Edits to an antibody Fv against a Thermoplasmata flavin reductase

The target is flavin reductase from Thermoplasmata: MDKEALLKVTYGMYIVSSMKGQRMNGLVINTANQVTSKPACVSICINRENLTHEYIRDSGVFSISILKQETPLKFIGRWGFRSGRDIDKFEGTSYKTGKSGAPIVLDNALGYLDLKLLDHLSVGTHTIFVGEIMESEMMEDTAPLTYSYYRNIRGGRSSRYAPTYEE

Starting Fv, numbered sequentially along each chain: VH: EVQLQQSGPELVKPGASVKISCKASGYNFTKYAMHWVKQSHGKSLEWVGYTDSDGGFIGYNQKFKSKATLTLDNSSRTAYMELRSLTSEDSAVYYCVRTAIRGGRAALAYWGQGTTLTVSS VL: DIKMTQSPSSMYASLGERVTITCKASQGIGIFLSWFQQKPGKSPKTLIYRADDLHDGVPSRFSGSGSGQDYSLTISSLEYEDMGIYYCLQNSKDPFTFGAGTKLELK

The predicted pose of the binder on its target:
Amino acid sequence: MDKEALLKVTYGMYIVSSMKGQRMNGLVINTANQVTSKPACVSICINRENLTHEYIRDSGVFSISILKQETPLKFIGRWGFRSGRDIDKFEGTSYKTGKSGAPIVLDNALGYLDLKLLDHLSVGTHTIFVGEIMESEMMEDTAPLTYSYYRNIRGGRSSRYAPTYEE
Amino acid sequence: EVQLQQSGPELVKPGASVKISCKASGYNFTKYAMHWVKQSHGKSLEWVGYTDSDGGFIGYNQKFKSKATLTLDNSSRTAYMELRSLTSEDSAVYYCVRTAIRGGRAALAYWGQGTTLTVSS
Amino acid sequence: DIKMTQSPSSMYASLGERVTITCKASQGIGIFLSWFQQKPGKSPKTLIYRADDLHDGVPSRFSGSGSGQDYSLTISSLEYEDMGIYYCLQNSKDPFTFGAGTKLELK
């Protein structure tokens, strides 16, 4: 396999958040894609070992916060490399509750999508969740953070649990 | 055609235990969660808990955690609820309910016919 | 526990009439709201889930609306078979909790 071709697949950078009962969690992902426009649907891809995977599958709701280009690496480290089993990521975080009931991270977000789950498909270590947008908002007119910019300009790394992980 | 067939009525004495069954057909049993709901005479419905074979989870309403034990037998496509240390307050109709979509705590959609439990001395 | 308050507790309505039943949650519950119908001696039947999603096989005269804490079930034109007790349920937070019910009787 020529791994150089995979590196040319393009991605953004996002916080995906969900809830289960009273508990909330989220993680950094780069694998969000619009699937359809009418109705507007988006897919995300999450490792089955992540706590937020359990929350999305169980509750059937999730949100996507679209990260700004200048998002601090420390923020990405907290949400991308720390487990919600070990820390409460929402402690000290600016967020709101979406129309769906999902928590929505506002810190470092230029906008967000609030979604209800339609279906999901598991492939090996990961699950693709497809959601329908219930509500969306732009909060700031600025450049989004791309995975390419994160890796190549900011010097960032992938989590071992991301589908884009490289050793 | 999702179908949930529950075991028949039970008349038991205080202090006994009972195991109510819910046999499922018409869908992939291991993909959907099964919930249990209690309905007392003249009272609203109460959620007991759920089993989610796909996710490997069992959850209980804390009110029922010491009263009920929820189990599954995937090979027979049957969910079970065991109620123990029965009192007259356990007399009710008990329903199994499958979720609308996949997900352990997804909305309740497909109801069994109910099992009437009567606890009397 | 999230308290679900239904209104009215009972009502009479005529055939063909538009009927609205409400359900208020003690805190925000997002889309985690369902409506059920129960006829005497029968198990509940799901009508609506996720606030406004019509369950398979339910007539289109039934609809759900609302968000946050305030939700409604509407029957656009009442039919004889619509008599019974209607319940709401929240599944946002544990434990799942039901409303006390709204009894709908023919006038």
């Amino acid at each position: 396999m020529d791994k150089e071709a995979l590196l040319k697949v393009t991605y953004g950078m996002y916080i995906v958040s969900s809830m289960k009962g009273q508990r909330m969690n989220g993680l950094v992902i780069n694998t969000a894609n619009q699937v359809t426009s009418k109705p507007a649907c988006v897919s995300i891809c999450i490792n089955r070992e992540n706590l937020t995977h359990e929350y999305i599958r169980d509750s059937g709701v999730f949100s996507i916060s679209i990260l700004k280009q200048e998002t601090p690496l420390k923020f990405i480290g907290r949400w991308g490399f720390r487990s919600g089993r070990d820390i409460d990521k929402f402690e000290g975080t600016s967020y709101k509750t979406g129309k769906s009931g999902a928590p929505i991270v506002l810190d470092n977000a230029l906008g967000y999508l609030d979604l209800k789950l339609l279906d999901h498909l598991s492939v090996g270590t990961h699950t693709i969740f497809v959601g329908e947008i219930m509500e969306s908002e732009m909060m700031e007119d600025t450049a989004p953070l791309t995975y390419s910019y994160y890796r190549n300009i900011r010097g960032g790394r992938s989590s071992r649990y991301a589908p884009t992980y490289e050793e | 055609e999702v179908q949930l067939q529950q075991s028949g009525p039970e008349l038991v004495k205080p202090g006994a235990s009972v195991k109510i069954s819910c046999k499922a057909s018409g869908y992939n049993f291991t993909k959907y969660a099964m919930h249990w709901v209690k309905q007392s005479h003249g009272k609203s419905l109460e959620w007991v808990g759920y089993t989610d074979s796909d996710g490997g989870f069992i959850g209980y309403n804390q009110k029922f955690k010491s009263k009920a034990t929820l189990t599954l037998d995937n090979s027979s496509r049957t969910a079970y609820m065991e109620l123990r240390s029965l009192t007259s307050e356990d007399s009710a109709v008990y329903y199994c309910v499958r979720t609308a979509i996949r997900g352990g705590r997804a909305a309740l959609a497909y109801w069994g016919q109910g099992t009437t439990l009567t606890v009397s001395s | 526990d999230i308290k679900m308050t239904q209104s009215p507790s009972s009502m009479y309505a005529s055939l063909g009439e538009r009927v609205t039943i409400t359900c208020k949650a003690s805190q925000g519950i997002g889309i985690f709201l369902s409506w059920f119908q129960q006829k005497p001696g029968k198990s509940p039947k799901t009508l609506i889930y996720r606030a406004d999603d019509l369950h398979d096989g339910v007539p289109s005269r039934f609809s759900g609306s609302g968000s946050g804490q305030d939700y409604s079930l509407t029957i656009s034109s009442l039919e004889y078979e619509d008599m019974g007790i209607y319940y709401c349920l929240q599944n946002s937070k544990d434990p799942f909790t039901f409303g006390a019910g709204t009894k709908l009787e023919l006038k």

All structures and outcomes come from comparing computed models, and none is measured.

1. The first edit is light-chain Phe32→His, in CDR-L1, where the phenyl ring rests against target Met19, Ser59 and Val61. With it in place, the binder is predicted to bind better than the starting design, and it becomes the reference. Histidine stays against Val61 and hydrogen-bonds to the Ser59 backbone, suggesting that a polar ring suits this mix of nonpolar side chains and exposed backbone.

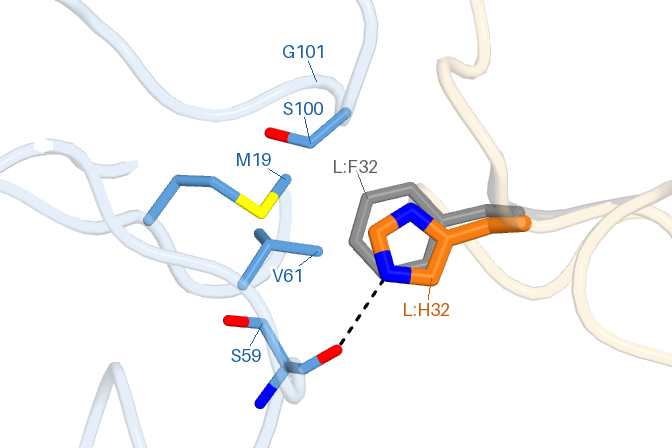
Light-chain Phe32→His, with the old side chain gray, the new one orange and target residues including Met19, Ser59 and Val61 blue. In every panel, a dashed line is a polar contact in that particular model; the description keeps to bonds found in a majority of the models.

2. Light-chain Gly30→Tyr + His32→Phe enlarges a glycine that grazes target Lys99, Ser100 and Gly101, and removes the histidine bonded to target Ser59. The mutant is expected to bind far less tightly than the reference and is dropped. It has no reliably modelled pose. Since the starting design accommodates Phe32, the tyrosine is the likelier cause, perhaps through crowding.

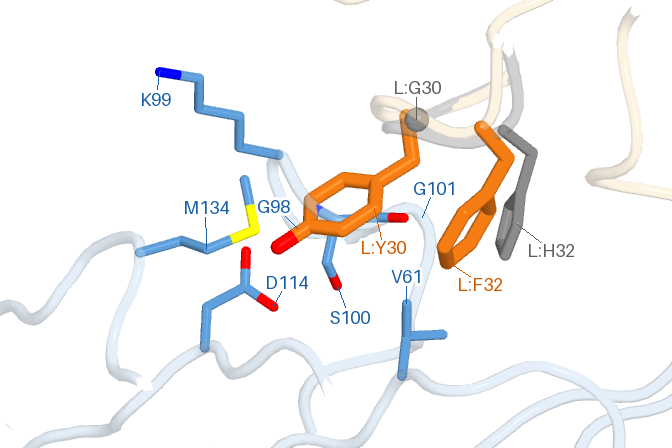
Light-chain Gly30→Tyr + His32→Phe, overlaid on the earlier pose beside target Val61, Lys99, Ser100 and Gly101.

3. Heavy-chain Gly103→Ala adds a methyl group in CDR-H3, at a position that only brushes target Arg57. Predicted binding is enhanced, and this design becomes the reference. Alanine lightly contacts target Arg57, Asp58, Gly60 and Leu117. Heavy-chain Phe57 gains packing against target Arg57 and Asp58, and the heavy-chain Arg102 backbone bonds to target His120, while light-chain His32 and Arg50 lose their bonds to target Ser59 and Gly60. Being less flexible than glycine, alanine may steady the loop.

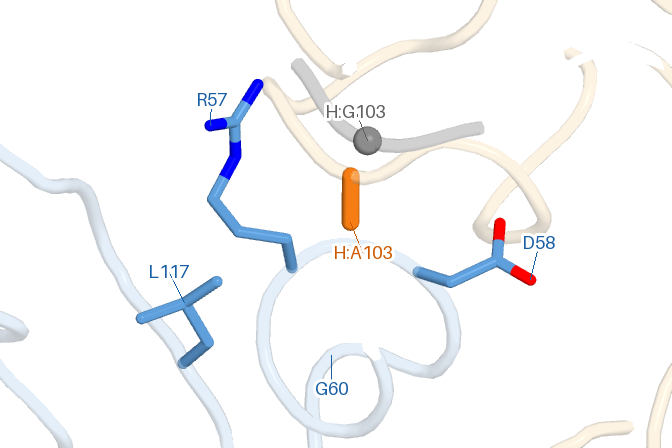
Heavy-chain Gly103→Ala with target Arg57, Asp58, Gly60 and Leu117.

4. Heavy-chain Asp54→Gln + Phe57→Ser alters CDR-H2, where the aspartate forms a salt bridge with target Arg57 and the ring covers target Glu54, Arg57 and Asp58. With both edits in place, modelled binding is worse, and the reference stands. Glutamine only skims target Arg57 and His120, and serine makes no lasting contact. Losing the charge pair, the packing or both could be responsible.

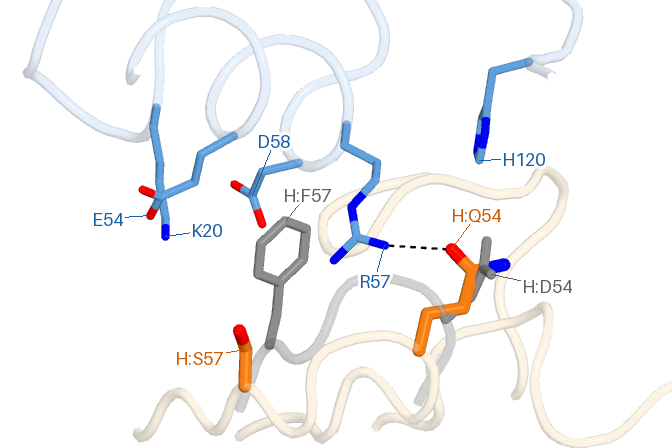
Heavy-chain Asp54→Gln + Phe57→Ser with target Glu54, Arg57, Asp58 and His120.

5. Heavy-chain Arg102→Ser shortens a CDR-H3 residue that pairs with target Asp119 and both packs against and hydrogen-bonds to target His120. The mutant is expected to bind less tightly than the reference and is not kept. Serine bonds to His120 and, through its backbone, to target Arg57. Heavy-chain Lys31 takes up a salt bridge with Asp119, but apparently cannot make up for arginine's reach and packing.

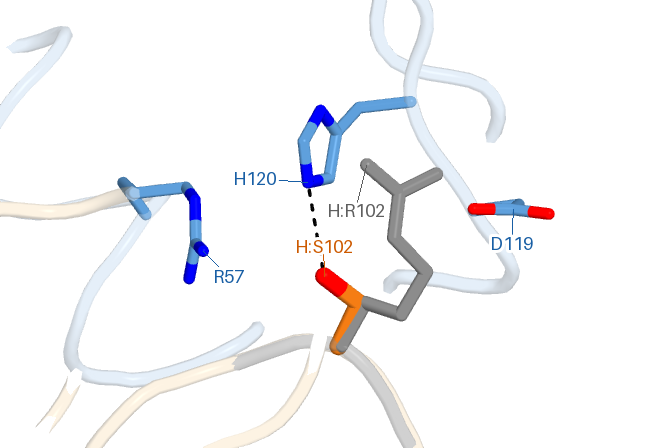
Heavy-chain Arg102→Ser with target Arg57, Asp119 and His120.

6. In light-chain Arg50→Lys + Ser92→Arg, the original CDR-L2 arginine lies along target Lys116 and bonds to the target Leu117 backbone, while the CDR-L3 serine grazes target Met19 and Gly21. Predicted binding is greatly diminished, and neither edit is kept. The binder cannot be placed with confidence, so contacts offer no explanation, and the two effects cannot be separated.

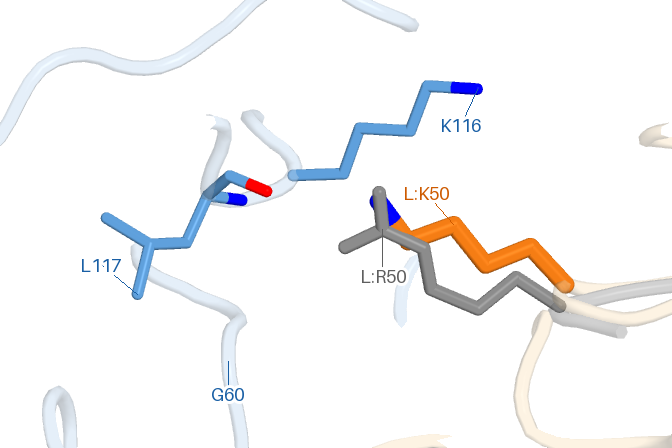
Light-chain Arg50→Lys, overlaid on the earlier pose beside target Gly60, Lys116 and Leu117.

7. Heavy-chain Ala106→Phe changes a CDR-H3 residue in slight contact with target Asp58 and Ser59. With phenylalanine in place, the binder is predicted to bind far worse, so alanine stays. No dependable pose emerges, possibly because the ring does not fit so close to the target helix.

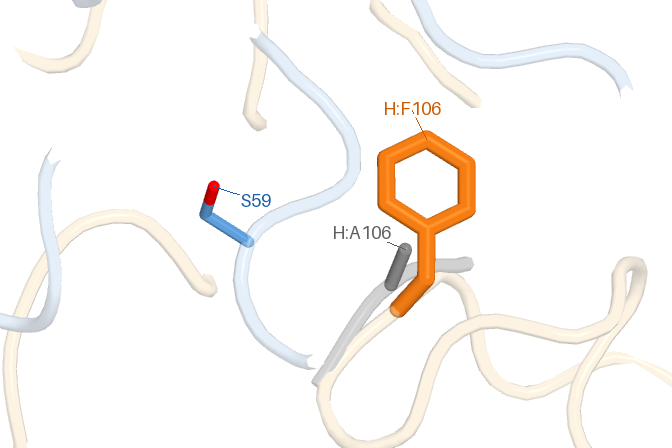
Heavy-chain Ala106→Phe with target Ser59.

8. Heavy-chain Asp54→Glu lengthens the acidic residue that holds target Arg57 through a salt bridge and a backbone hydrogen bond. The mutant is expected to bind about as well as the reference, which keeps aspartate. Glutamate retains the salt bridge without the backbone bond, suggesting that charge matters more here than exact length.

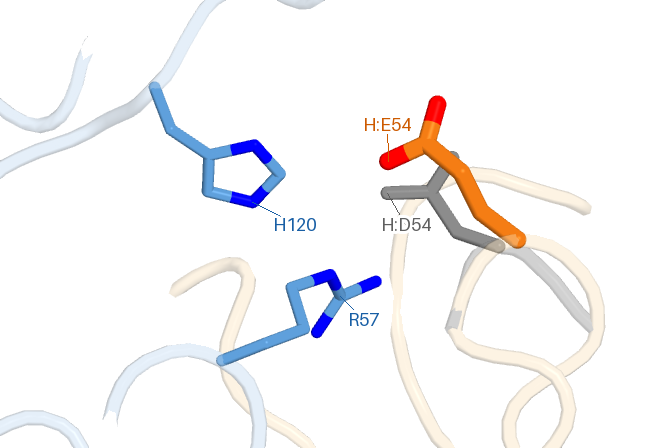
Heavy-chain Asp54→Glu with target Arg57 and His120.

9. Heavy-chain Asp54→Tyr replaces the same partner of target Arg57 with a neutral aromatic residue. Computed binding is diminished, and the reference is unchanged. Tyrosine leans on Arg57 but cannot form a salt bridge, which again points to a preference for negative charge.

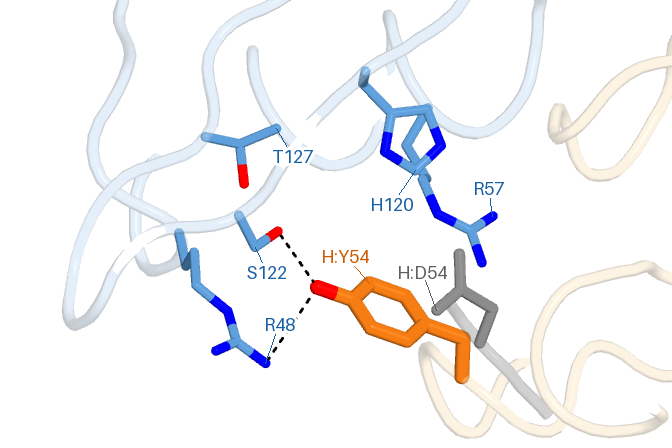
Heavy-chain Asp54→Tyr with target Arg48, Arg57 and His120.

10. Heavy-chain Arg102→Trp exchanges the arginine that engages target Asp119 and His120 for an indole ring. With this edit, modelled binding is far worse, and arginine is retained. Tryptophan packs against target Arg57, Leu117, His120 and Phe129 and bonds to His120. However, the Asp119 salt bridge is gone, and heavy-chain Phe57 and Arg105 each lose a contact with target Asp58. Broader packing seems a poor substitute for the charge, and the bulk may disturb neighbouring residues.

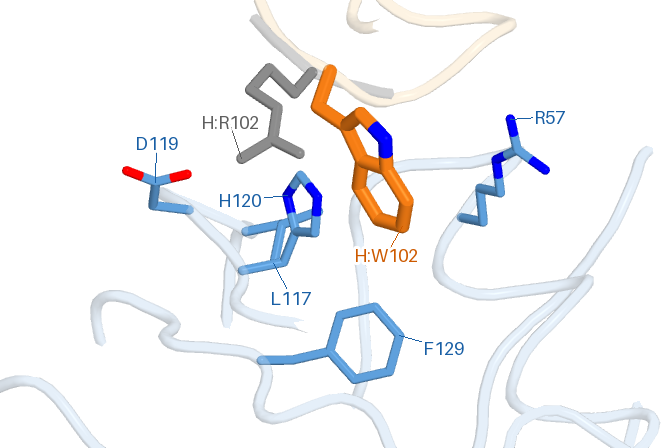
Heavy-chain Arg102→Trp with target Arg57, Leu117, Asp119, His120 and Phe129.

11. Heavy-chain Tyr50→Arg replaces a CDR-H2 tyrosine that hydrogen-bonds to target Asp58. The mutant is expected to bind far less tightly than the reference and is set aside. Arginine could in principle pair with aspartate, but no credible pose is found. The rigid ring may be needed to position the hydrogen bond or support nearby loops.

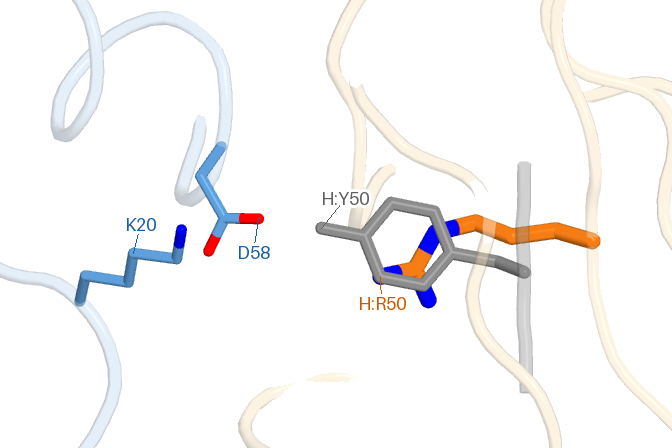
Heavy-chain Tyr50→Arg with target Lys20 and Asp58.

12. Light-chain Ser92→Phe + Lys93→Glu changes CDR-L3, where serine brushes target Met19 and Gly21 and lysine rests on target Gly21 and Gln22. Predicted binding is enhanced, and both edits enter the reference. Phenylalanine settles against Met19 and Gly21, and glutamate hydrogen-bonds to Gln22. Light-chain Ile31 gains packing and a backbone bond with target Lys99, and light-chain His32 now contacts Met19. The nonpolar cover and the new polar bond may both help, but neither edit is tested alone.

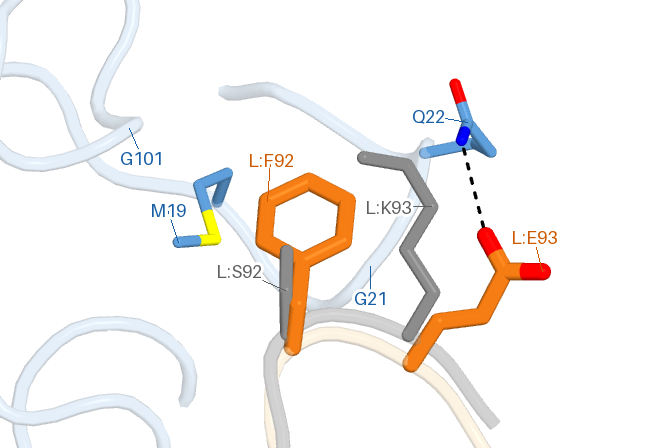
Light-chain Ser92→Phe + Lys93→Glu with target Met19, Gly21 and Gln22.

13. Light-chain Arg50→Tyr replaces the arginine that lies against target Lys116 and bonds to the target Leu117 backbone. With tyrosine in place, the binder is predicted to bind far worse, and the reference stands. The ring still meets Lys116, but its hydrogen bond goes to the target Gly60 backbone, and light-chain Ile31 loses its backbone bond with target Ser100. Arginine's reach to Leu117 probably matters, despite the positive charge nearby.

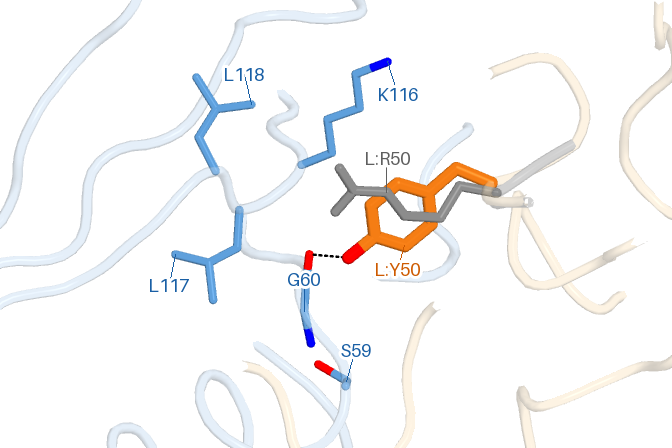
Light-chain Arg50→Tyr with target Gly60, Lys116 and Leu117.

14. Heavy-chain Tyr50→Arg + light-chain Arg50→Leu changes the hydrogen-bond partners of target Asp58 and Leu117, respectively. The mutant is expected to bind far less tightly than the reference and is discarded. Its pose is unresolved. The heavy-chain edit alone causes a large predicted loss in design 11, so the effect of leucine is unknown.

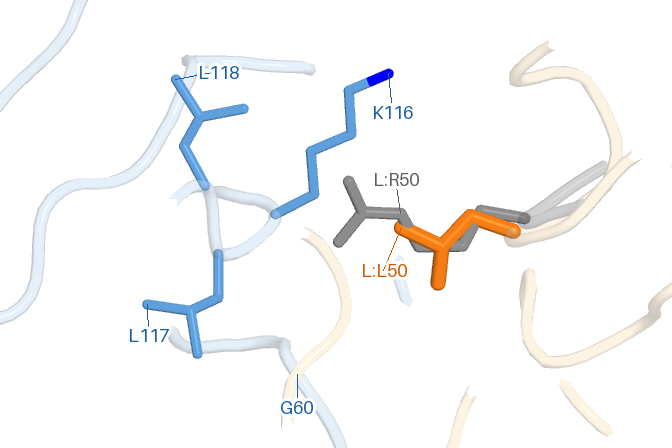
Light-chain Arg50→Leu with target Gly60, Lys116 and Leu117.

15. Heavy-chain Arg105→Tyr changes a CDR-H3 residue that sits near target Lys20 and holds target Asp58 through packing, backbone hydrogen bonds and a salt bridge. Computed binding is greatly diminished, and arginine stays. Tyrosine contacts both residues and keeps the backbone-to-backbone bond, but loses the salt bridge and the other bond to Asp58. That loss likely outweighs any relief of repulsion from Lys20.

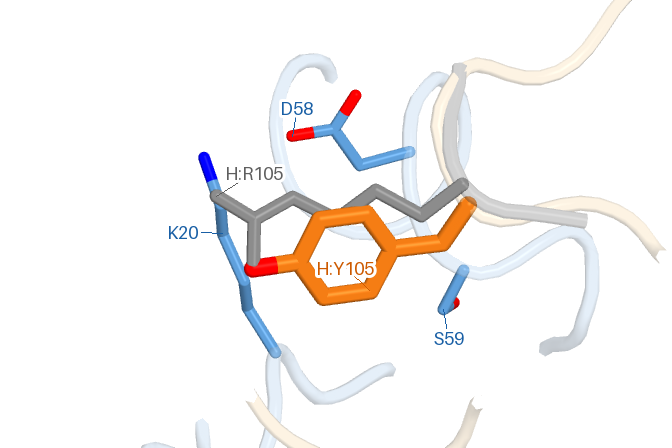
Heavy-chain Arg105→Tyr with target Lys20, Asp58 and Ser59.

Design 12 is the best overall, combining heavy-chain Gly103→Ala with light-chain Phe32→His + Ser92→Phe + Lys93→Glu. It is predicted to bind far better than the starting design, and its interface is modelled with confidence.

Final sequence: VH: EVQLQQSGPELVKPGASVKISCKASGYNFTKYAMHWVKQSHGKSLEWVGYTDSDGGFIGYNQKFKSKATLTLDNSSRTAYMELRSLTSEDSAVYYCVRTAIRAGRAALAYWGQGTTLTVSS VL: DIKMTQSPSSMYASLGERVTITCKASQGIGIHLSWFQQKPGKSPKTLIYRADDLHDGVPSRFSGSGSGQDYSLTISSLEYEDMGIYYCLQNFEDPFTFGAGTKLELK

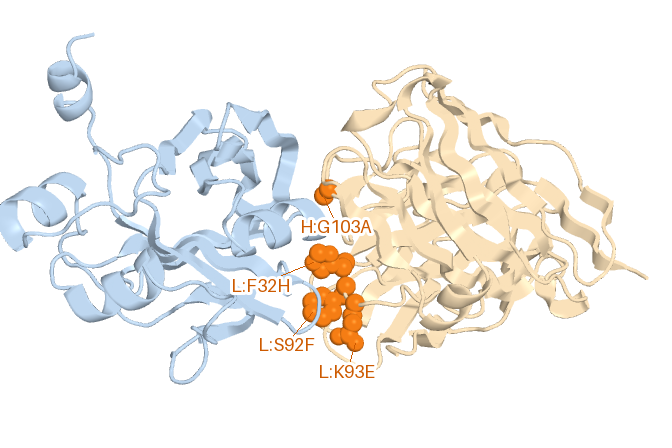
The final complex, with the target pale blue, the binder pale orange and the side chains that differ from the start as orange spheres.

On the heavy chain, the predictions favor charges that complement the target: Asp or Glu at position 54 for target Arg57, Arg102 for target Asp119 and His120, and Arg105 for target Asp58. They also favor keeping heavy-chain Tyr50 as a hydrogen-bond partner for Asp58, and small alanines at heavy-chain positions 103 and 106. Heavy-chain Phe57 covers target Glu54, although its contribution is not isolated.

On the light chain, they favor the polar ring of His32 beside target Met19 and Val61, bonded in the final model to the target Ser100 backbone, and Arg50 reaching the target Leu117 backbone. Light-chain Phe92 and Glu93 are favored as a pair against target Met19, Gly21 and Gln22. Light-chain Ile31, against target Val61 and Met134, and light-chain Asp53, paired with target Lys116, also form part of the interface but are never varied.

The predictions disfavor trading salt bridges for aromatic packing, replacing position 50 of either chain, and placing large rings at light-chain position 30 or heavy-chain position 106.